Mutating a minibinder against the ATP synthase gamma chain

The target is the ATP synthase gamma chain from Clostridium botulinum.

Target sequence: MGSAGLIEIKRRIKSVESTRKITNAMGLVATSKLRKTRKELFINKKFFEETEKIIEKLASTISQDDDSIYFKSNKSKYKLYILVSSDTGLCGSYNNTVVSYLDSLVRDEKENIKVITVGSKGLSYVKRIGLDTIADYVDIPDIPTVKEVKIVFESALKMYKDGEVSEINVAYLDFVSPVKQEPKAEKLLPIEKITSVPEEFITEPNSEEVLNNALNIHLKGKFRNILLSAKCSEQSSRMTAMNGATQNANDILDNLNLKYNRIRQQIITQEISEIVGGAEAQK

Starting binder sequence: SKKKKKITFISLIIKFVPILKKNGISEEDIQAFIYFALFFLEEIDDDDDDDDNLRGRRARTKVDDDDSSSSFTKSAVTILLLFFKQLLKKV

The two are predicted to dock like this:
């Protein structure tokens, strides 16, 4: 083994210590981002719930089947799926889980599926399962703003309004808790009929236009909720992956330190033996 | 005209938020109200069409803010008032 082996082990110890510092830091960052994103998810849910109540009131003033494109599906054979994935890796099985789920949902009809990806990591996964992407959106902030939501949603909405797709669906990893995330597909359009609450309203300009604008804002709130939930899931998955990597590094370091100490003792013992043997040969 | 509509809408928000605070509406509900208003402001602001925050995006599919912005603004104020009234009913 010799002193060259000790140098190699010590270099490996330093390398693993460096990696551990990085994974520990990344885990702490993910934990901090998760806390911030959960807070935004809570606020967005309140906004989304209030818009739902407004829609319930407005729905009482008009027929839902004939008055809005939001309730009526067109005859296109194509369904649109927005796949929400991450822009960066090191988040465990996060991206694979949601893409595998999409694959299971559309396995028998892939030729009739159009995909929009959100997040750069999803693009290659979607191509691998035989789906073609028609657009991709990357570098969405950890806290998506109304601008990012509008850009992505309006692209999908235009396709729906133009009759290119009969449905808009979103596949994402839904955040249940820091330890539980579930893949989910949620249909944004068409909207199912809403049980109305009888209430008298004076609307300006007209009830149909006010309802359509309220539906648009509601769907954007719903989509932002999905993006925020997916970001929470991403950070939870990254936190778990980084904590696991840090623990693996600790285990490796424990073993390397034991090996280092054993070899050091062997070298010392061998050096003593050589000195004693050399001294006896001279007498 | 878009600037005038934004200023008018913002001034309504500035007037409504203190009223919500005086009536004991939670900070979270006030933040939700503000966020609701932000969605309408983004819809009004079409000429702020630097579609540049997302890479690989369909940037030149300029949103067809098809409609008369006057009719949209009236609709937005109506919806904002409904949201405002709903929050006040909570207390």
């Amino acid at each position: 083994m010799g002193s060259a082996g000790l140098i190699e082990i010590k270099r490996r110890i330093k390398s693993v210590e460096s990696t551990r510092k990085i994974t520990n830091a990344m885990g702490l960052v993910a934990t901090s981002k998760l806390r911030k994103t959960r807070k935004e998810l809570f606020i967005n849910k309140k906004f989304f719930e209030e818009t739902e109540k407004i829609i319930e009131k407005l729905a009482s003033t008009i027929s839902q089947d004939d008055d809005s494109i939001y309730f009526k599906s067109n005859k296109s054979k194509y369904k649109l799926y927005i796949l929400v994935s991450s822009d960066t890796g090191l988040c465990g099985s996060y991206n694979n889980t949601v893409v595998s789920y999409l694959d299971s949902l559309v396995r028998d009809e892939k030729e009739n599926i159009k995909v929009i990806t959100v997040g750069s990591k999803g693009l290659s996964y979607v191509k691998r399962i035989g789906l073609d992407t028609i657009a991709d959106y990357v570098d969405i902030p950890d806290i998506p703003t109304v601008k990012e939501v509008k850009i992505v949603f309006e692209s999908a909405l235009k396709m729906y309004k133009d009759g290119e797709v009969s449905e808009i669906n979103v596949a994402y990893l839904d955040f249940v808790s820091p330890v539980k995330q579930e893949p989910k597909a949620e249909k944004l359009l068409p909207i199912e009929k809403i049980t109305s609450v009888p209430e008298e309203f004076i609307t300006e300009p007209n009830s149909e236009e006010v309802l359509n604008n309220a539906l648009n804002i509601h769907l954007k709130g719903k989509f932002r909720n999905i993006l925020l939930s997916a970001k929470c899931s991403e950070q939870s998955s990254r936190m778990t992956a980084m904590n696991g990597a840090t623990q693996n590094a600790n285990d490796i370091l424990d073993n390397l330190n034991l090996k280092y100490n054993r070899i050091r003792q062997q070298i010392i013992t061998q050096e003593i033996s050589e000195i004693v043997g050399g001294a006896e040969a001279q007498k | 005209s878009k600037k005038k509509k934004k200023i008018t809408f913002i001034s309504l928000i500035i007037k409504f938020v203190p009223i919500l605070k005086k009536n004991g509406i939670s900070e979270e509900d006030i933040q939700a109200f503000i966020y609701f208003a932000l969605f309408f402001l983004e819809e009004i602001d079409d000429d702020d069409d630097d579609d540049d925050n997302l890479r690989g995006r369909r940037a030149r599919t300029k949103v067809d803010d098809d409609d008369s912005s006057s009719s949209f603004t009236k609709s937005a104020v109506t919806i904002l008032l409904l949201f405002f009234k709903q929050l006040l009913k909570k207390v």

All structures and binding changes here are a computational model's predictions, not measurements.

Problem: The starting binder is the first baseline. What do Ser71Arg and Ser75Tyr in its helix 4 do?

Solution: They are predicted to weaken binding greatly. The serines hydrogen-bond to the target's Glu209 and Asn213, respectively. Bulky replacements may not fit there, but the mutant cannot be placed reliably on the target, so its contacts are unknown.

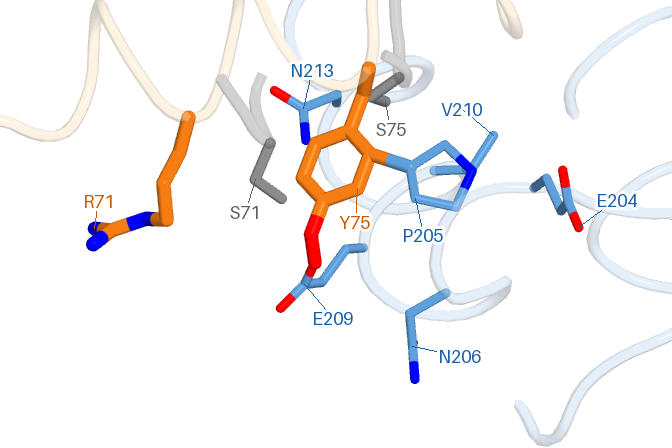
Ser71Arg and Ser75Tyr near target Glu209, Val210 and Asn213, with old side chains gray, new ones orange and target residues blue. Throughout, dashed lines are the polar contacts of just the one model drawn; the text counts only contacts that most of the models share.

Problem: How does helix 4 take Ser75Trp, Leu82Met and Leu87His?

Solution: The predicted loss is large, and the binding mode becomes uncertain. In the baseline, Leu82 rests against target Ile54 and Phe201, and Leu87 against target Glu50. Crowding at position 75 is again plausible, though any of the mutations could contribute.

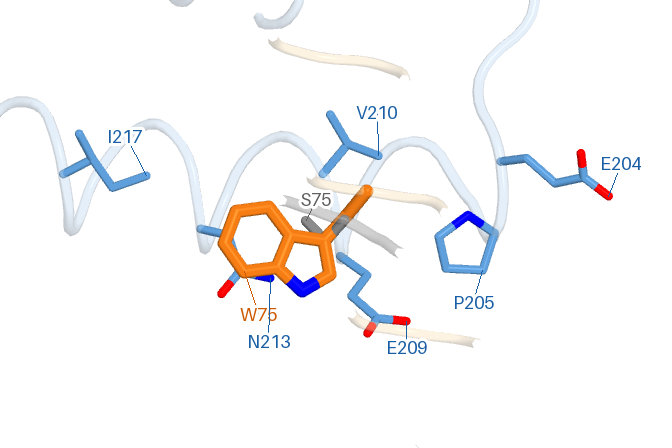
Ser75Trp near target Glu209, Val210 and Asn213.

Problem: What follows from Phe36Asp in helix 2 with Leu82Ser and Phe83Tyr in helix 4?

Solution: This mutant is expected to be a far weaker binder, and no dependable complex emerges. The original residues cover a largely nonpolar target patch including Phe47, Ile54 and Ile217. Burying a charge and hydroxyl groups there probably carries a steep cost in stripping away water.

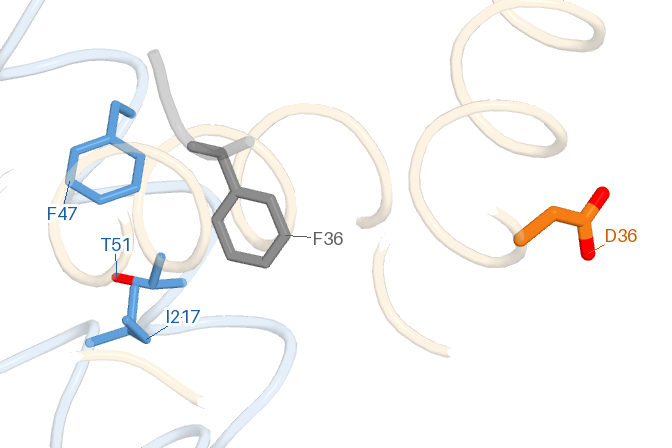
Phe36Asp, overlaid on the baseline's pose, near target Phe47, Thr51 and Ile217.

Problem: What is the effect of Glu42Gln and Glu43Val in helix 2, plus Leu87Phe?

Solution: They are predicted to weaken binding. Glu43 forms salt bridges with target Lys150 and Lys220, whereas valine offers only a backbone hydrogen bond to Lys150. Gln42 loses touch with target Lys147, while Phe87 still meets target Glu50. Removing acids that face these lysines is a likely cause.

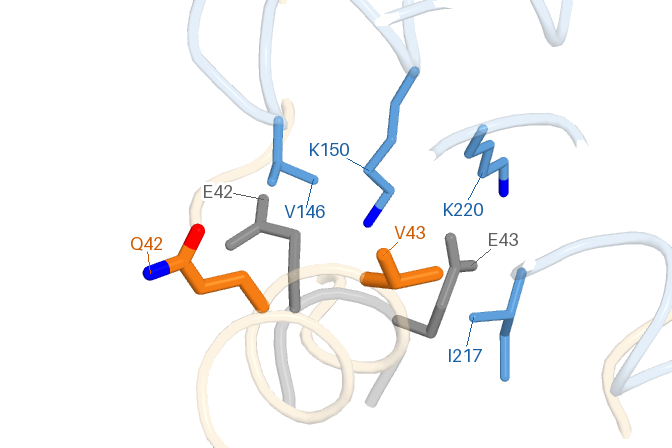
Glu42Gln and Glu43Val near target Val146, Lys150 and Lys220, with the old binder overlaid on the new pose.

Problem: How does the helix 2 pair Gln31Thr and Glu42Phe fare?

Solution: It gives a predicted loss. Position 31 still touches target Ile43, and Phe42 keeps target Val146 and Lys147 while adding Lys150. The lost negative charge may matter, but these contacts do not clearly explain the result.

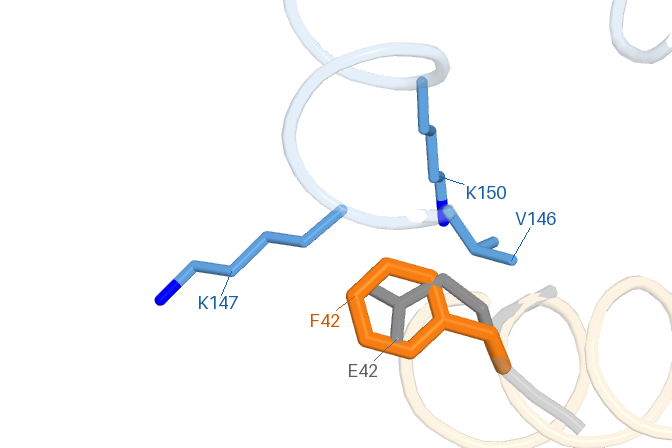
Glu42Phe beside target Val146, Lys147 and Lys150.

Problem: What about Leu38Ala and Glu42Tyr in the same helix?

Solution: Predicted binding is about unchanged, so the baseline stays. Position 38 only grazes target Val146 either way. Tyr42 meets the same target residues as Phe42 did, which suggests that an acid is not essential at this position.

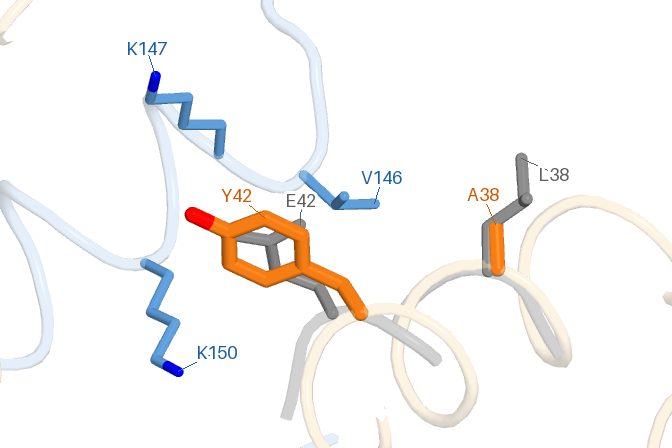
Leu38Ala and Glu42Tyr near target Val146, Lys147 and Lys150.

Problem: What happens with Tyr35Leu and Phe39Met, also in helix 2?

Solution: They are predicted to strengthen binding, and this mutant becomes the baseline. Tyr35 hydrogen-bonds to target Arg224 and the backbone of Pro144; leucine gives up those bonds and lies against target Asn44 and Phe47. Met39 retains target Phe47, Val146, Ile217 and Lys220, losing Val149. Nonpolar side chains more pliable than rings may fit this surface better, although neither mutation is tested alone.

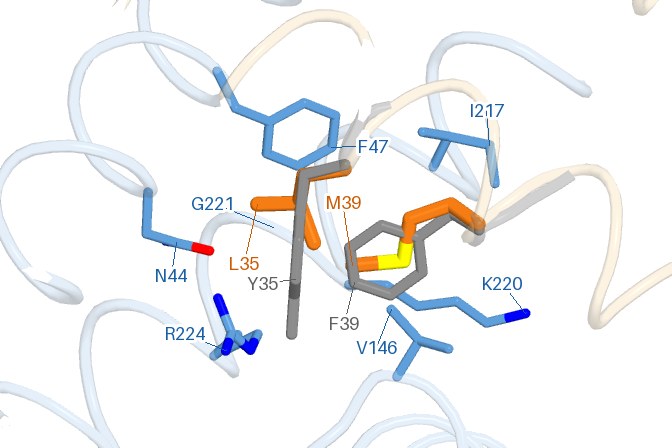
Tyr35Leu and Phe39Met among target Asn44, Phe47, Val146, Ile217 and Arg224.

Problem: How does this baseline respond to Leu38Ile, Glu42Met and Glu43Gly?

Solution: The mutant is expected to be a weaker binder. Ile38 stays marginal, Met42 lacks the backbone hydrogen bond that Glu42 now makes to target Lys150, and Gly43 has no lasting contact. Losing the salt bridges of Glu43 probably hurts, and glycine may also loosen the helix.

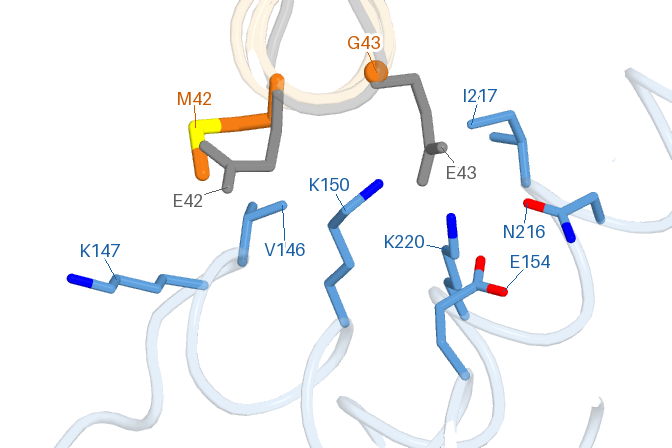
Glu42Met and Glu43Gly near target Lys147, Lys150 and Lys220.

Problem: What comes of changing charges with Gln31Glu and Glu42Arg in helix 2 and Lys89Glu in helix 4?

Solution: The result is a predicted loss. Glu31 keeps contact with target Ile43, and Glu89 removes a repulsion with target Lys57 but hardly reaches it. Arg42 loses the backbone hydrogen bond to target Lys150 and puts a positive charge beside lysines, which may outweigh that relief.

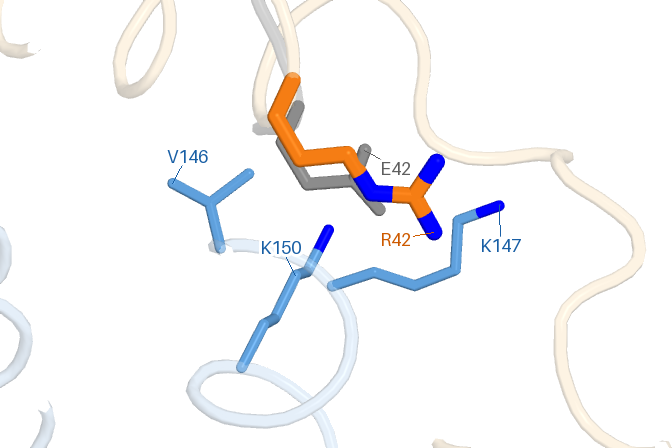
Glu42Arg beside target Val146, Lys147 and Lys150.

Problem: What do Ser75Met and Lys90Asn do in helix 4?

Solution: They are predicted to weaken binding sharply. Met75 touches target Val210 and Asn213 but lacks serine's hydrogen bond, while Asn90 trades a salt bridge with target Glu50 for a hydrogen bond. The binder's Phe72, Thr78 and Ile79 also lose contacts, suggesting that extra bulk at position 75 displaces the helix.

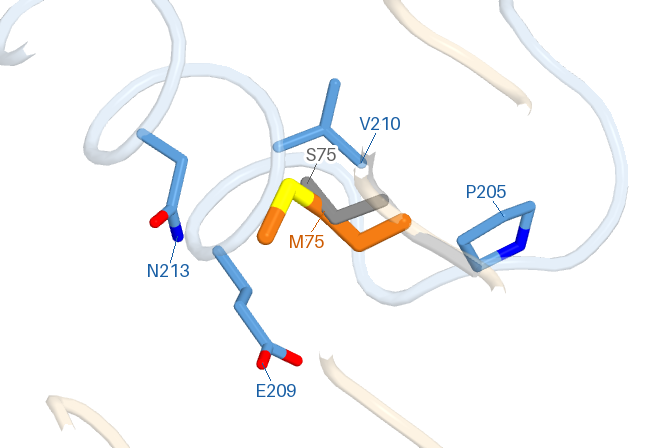
Ser75Met near target Pro205, Val210 and Asn213.

Problem: How do Lys5Gly in helix 1, the reversion Met39Phe, and Phe83Met fare together?

Solution: Little change in binding is predicted, and none is kept. Position 5 has no stable target contact, and Phe39 touches the same residues as Met39. Met83 keeps target Glu50 and Ile54 but loses Phe47. Positions 39 and 83 seem to accept either side chain, though opposing effects could cancel.

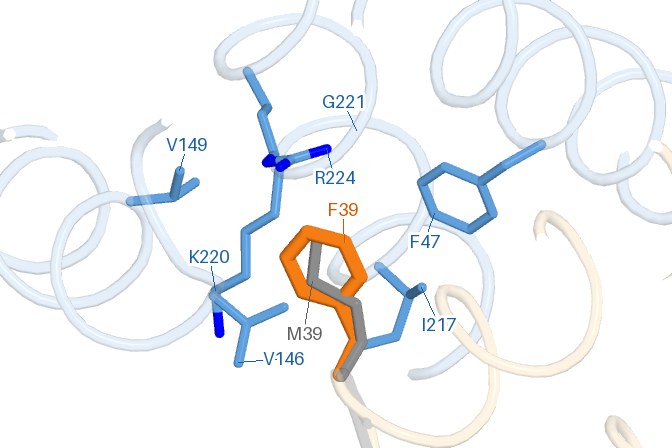
Met39Phe among target Phe47, Val146, Ile217 and Lys220.

Problem: What is the outcome of Leu82Gln with Phe83Arg?

Solution: A much weaker binder is expected, with no trustworthy placement on the target. Both original residues lean on target Ile54, and Phe83 also meets target Phe47 and Glu50. Polar replacements probably suit this greasy patch poorly, even with an acid nearby for arginine.

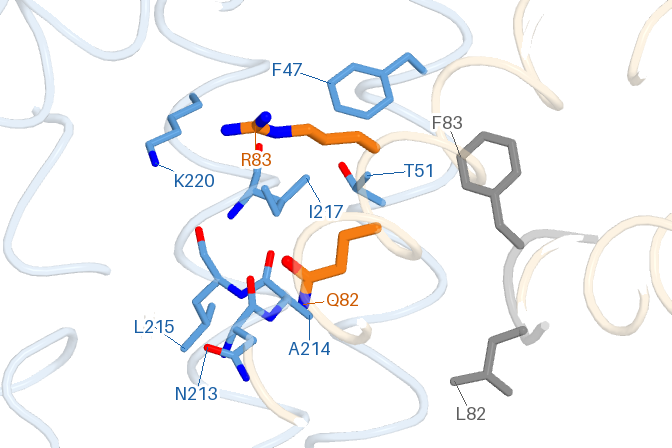
Leu82Gln and Phe83Arg, overlaid on the baseline's pose, near target Phe47, Thr51 and Ile217.

Problem: What does Leu38Glu do alongside Asp46Glu, in the loop after helix 2?

Solution: Predicted binding holds roughly level, and the baseline stands. Glu46 preserves aspartate's salt bridge to target Lys150. Glu38 still only brushes target Val146, consistent with a tolerant position at the rim.

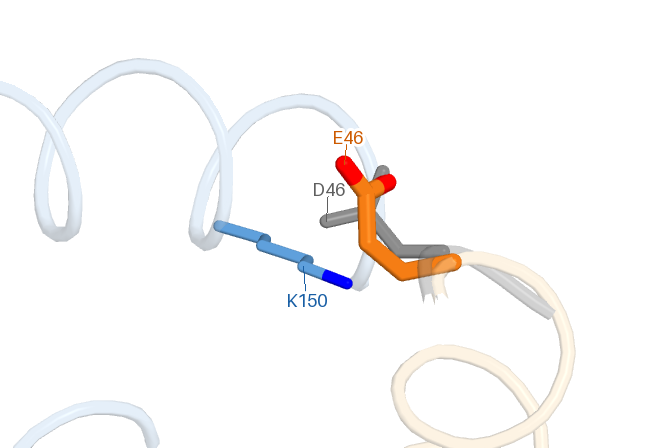
Asp46Glu beside target Lys150.

Problem: How does the combination of Phe36Leu, Leu82Ile and Phe83Met fare?

Solution: It brings a predicted gain and becomes the baseline. Leu36 keeps target Phe47 but loses Thr51 and Ile217. Ile82 and Met83 stay against target Ile54, with Met83 leaving Phe47, and binder Gln86 gains contact with target Lys53. These contacts do not readily explain the gain. The side chains remain nonpolar and may settle together more comfortably, but none can take sole credit.

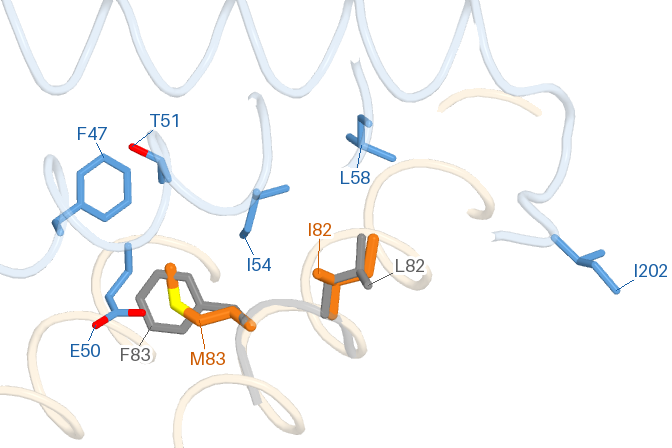
Leu82Ile and Phe83Met near target Phe47, Glu50 and Ile54.

Problem: What follows from Asp46Ser in the loop and Thr78Ile in helix 4?

Solution: Binding is predicted to stay about the same, so neither is carried forward. Asp46 has no persistent contact in this baseline, while Ser46 hydrogen-bonds to target Lys150. Ile78 exchanges a hydrogen bond to the backbone of target Glu204 for packing against Pro205 and Val210, possibly an even trade.

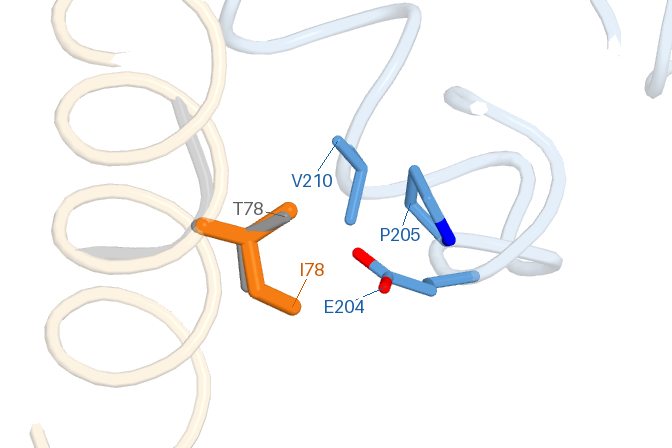
Thr78Ile near target Glu204, Pro205 and Val210.

Problem: What if Thr78Ile comes instead with Glu43Leu and, in helix 1, Ser11Glu?

Solution: This mutant is predicted to bind more weakly. Position 11 forms no regular target contact, and Ile78 again swaps its hydrogen bond for packing against target Val210. Leu43 forfeits the salt bridge to target Lys220 and only skims the surface. Since Thr78Ile appears tolerated in the previous mutant, Glu43Leu is the likeliest cause.

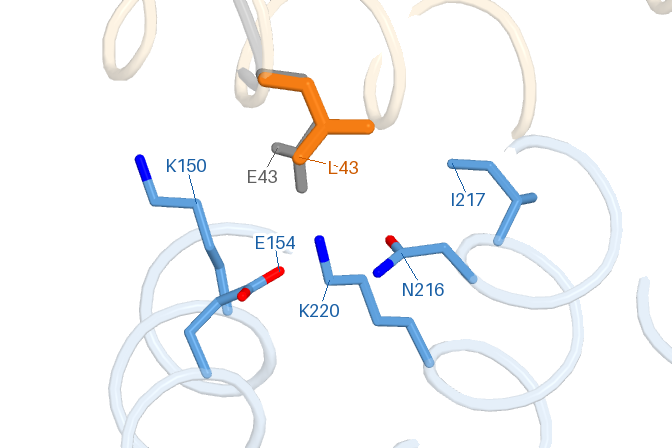
Glu43Leu near target Lys150, Glu154 and Lys220.

The best design overall carries Tyr35Leu, Phe36Leu, Phe39Met, Leu82Ile and Phe83Met, and is expected to be a far stronger binder than the starting one.

Final binder sequence: SKKKKKITFISLIIKFVPILKKNGISEEDIQAFILLALMFLEEIDDDDDDDDNLRGRRARTKVDDDDSSSSFTKSAVTILLIMFKQLLKKV

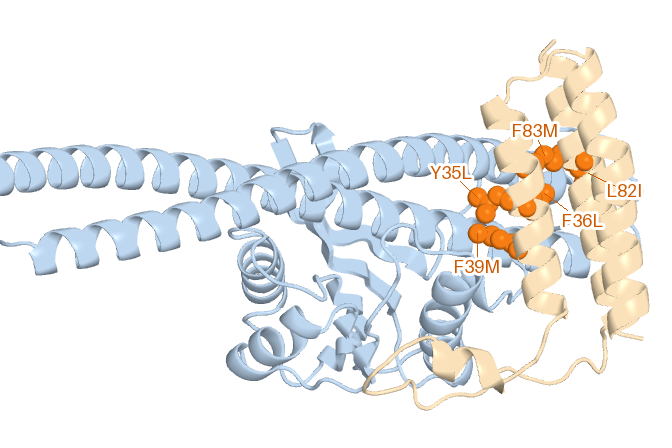
The final complex, with the target pale blue, the binder pale orange and side chains that differ from the start as orange spheres.

The predictions favor a binder whose helices 2 and 4 present a nonpolar face to target Phe47, Ile54, Val146 and Ile217. The binder's Leu35, Leu36, Met39, Ile82 and Met83 supply it, alongside the unchanged Phe40 and Ile79. Both predicted gains replace aromatic rings with leucine or methionine, whereas mutants that put polar or charged groups at positions 36, 82 and 83 fare very poorly.

Around that face, the predictions favor a small hydrogen-bonding serine at binder position 75, opposite target Asn213, and glutamate at 43, paired with target Lys220. The best design also keeps Glu42 beside target Lys147 and Lys150, and Gln86 and Lys90 bonded to target Glu50, while binder positions 38, 46 and 78 appear more forgiving. Since all the mutations come in groups, the cautions are inferences: avoid bulk at 75, loss of the acid at 43, a positive charge at 42 and polar groups in the nonpolar face.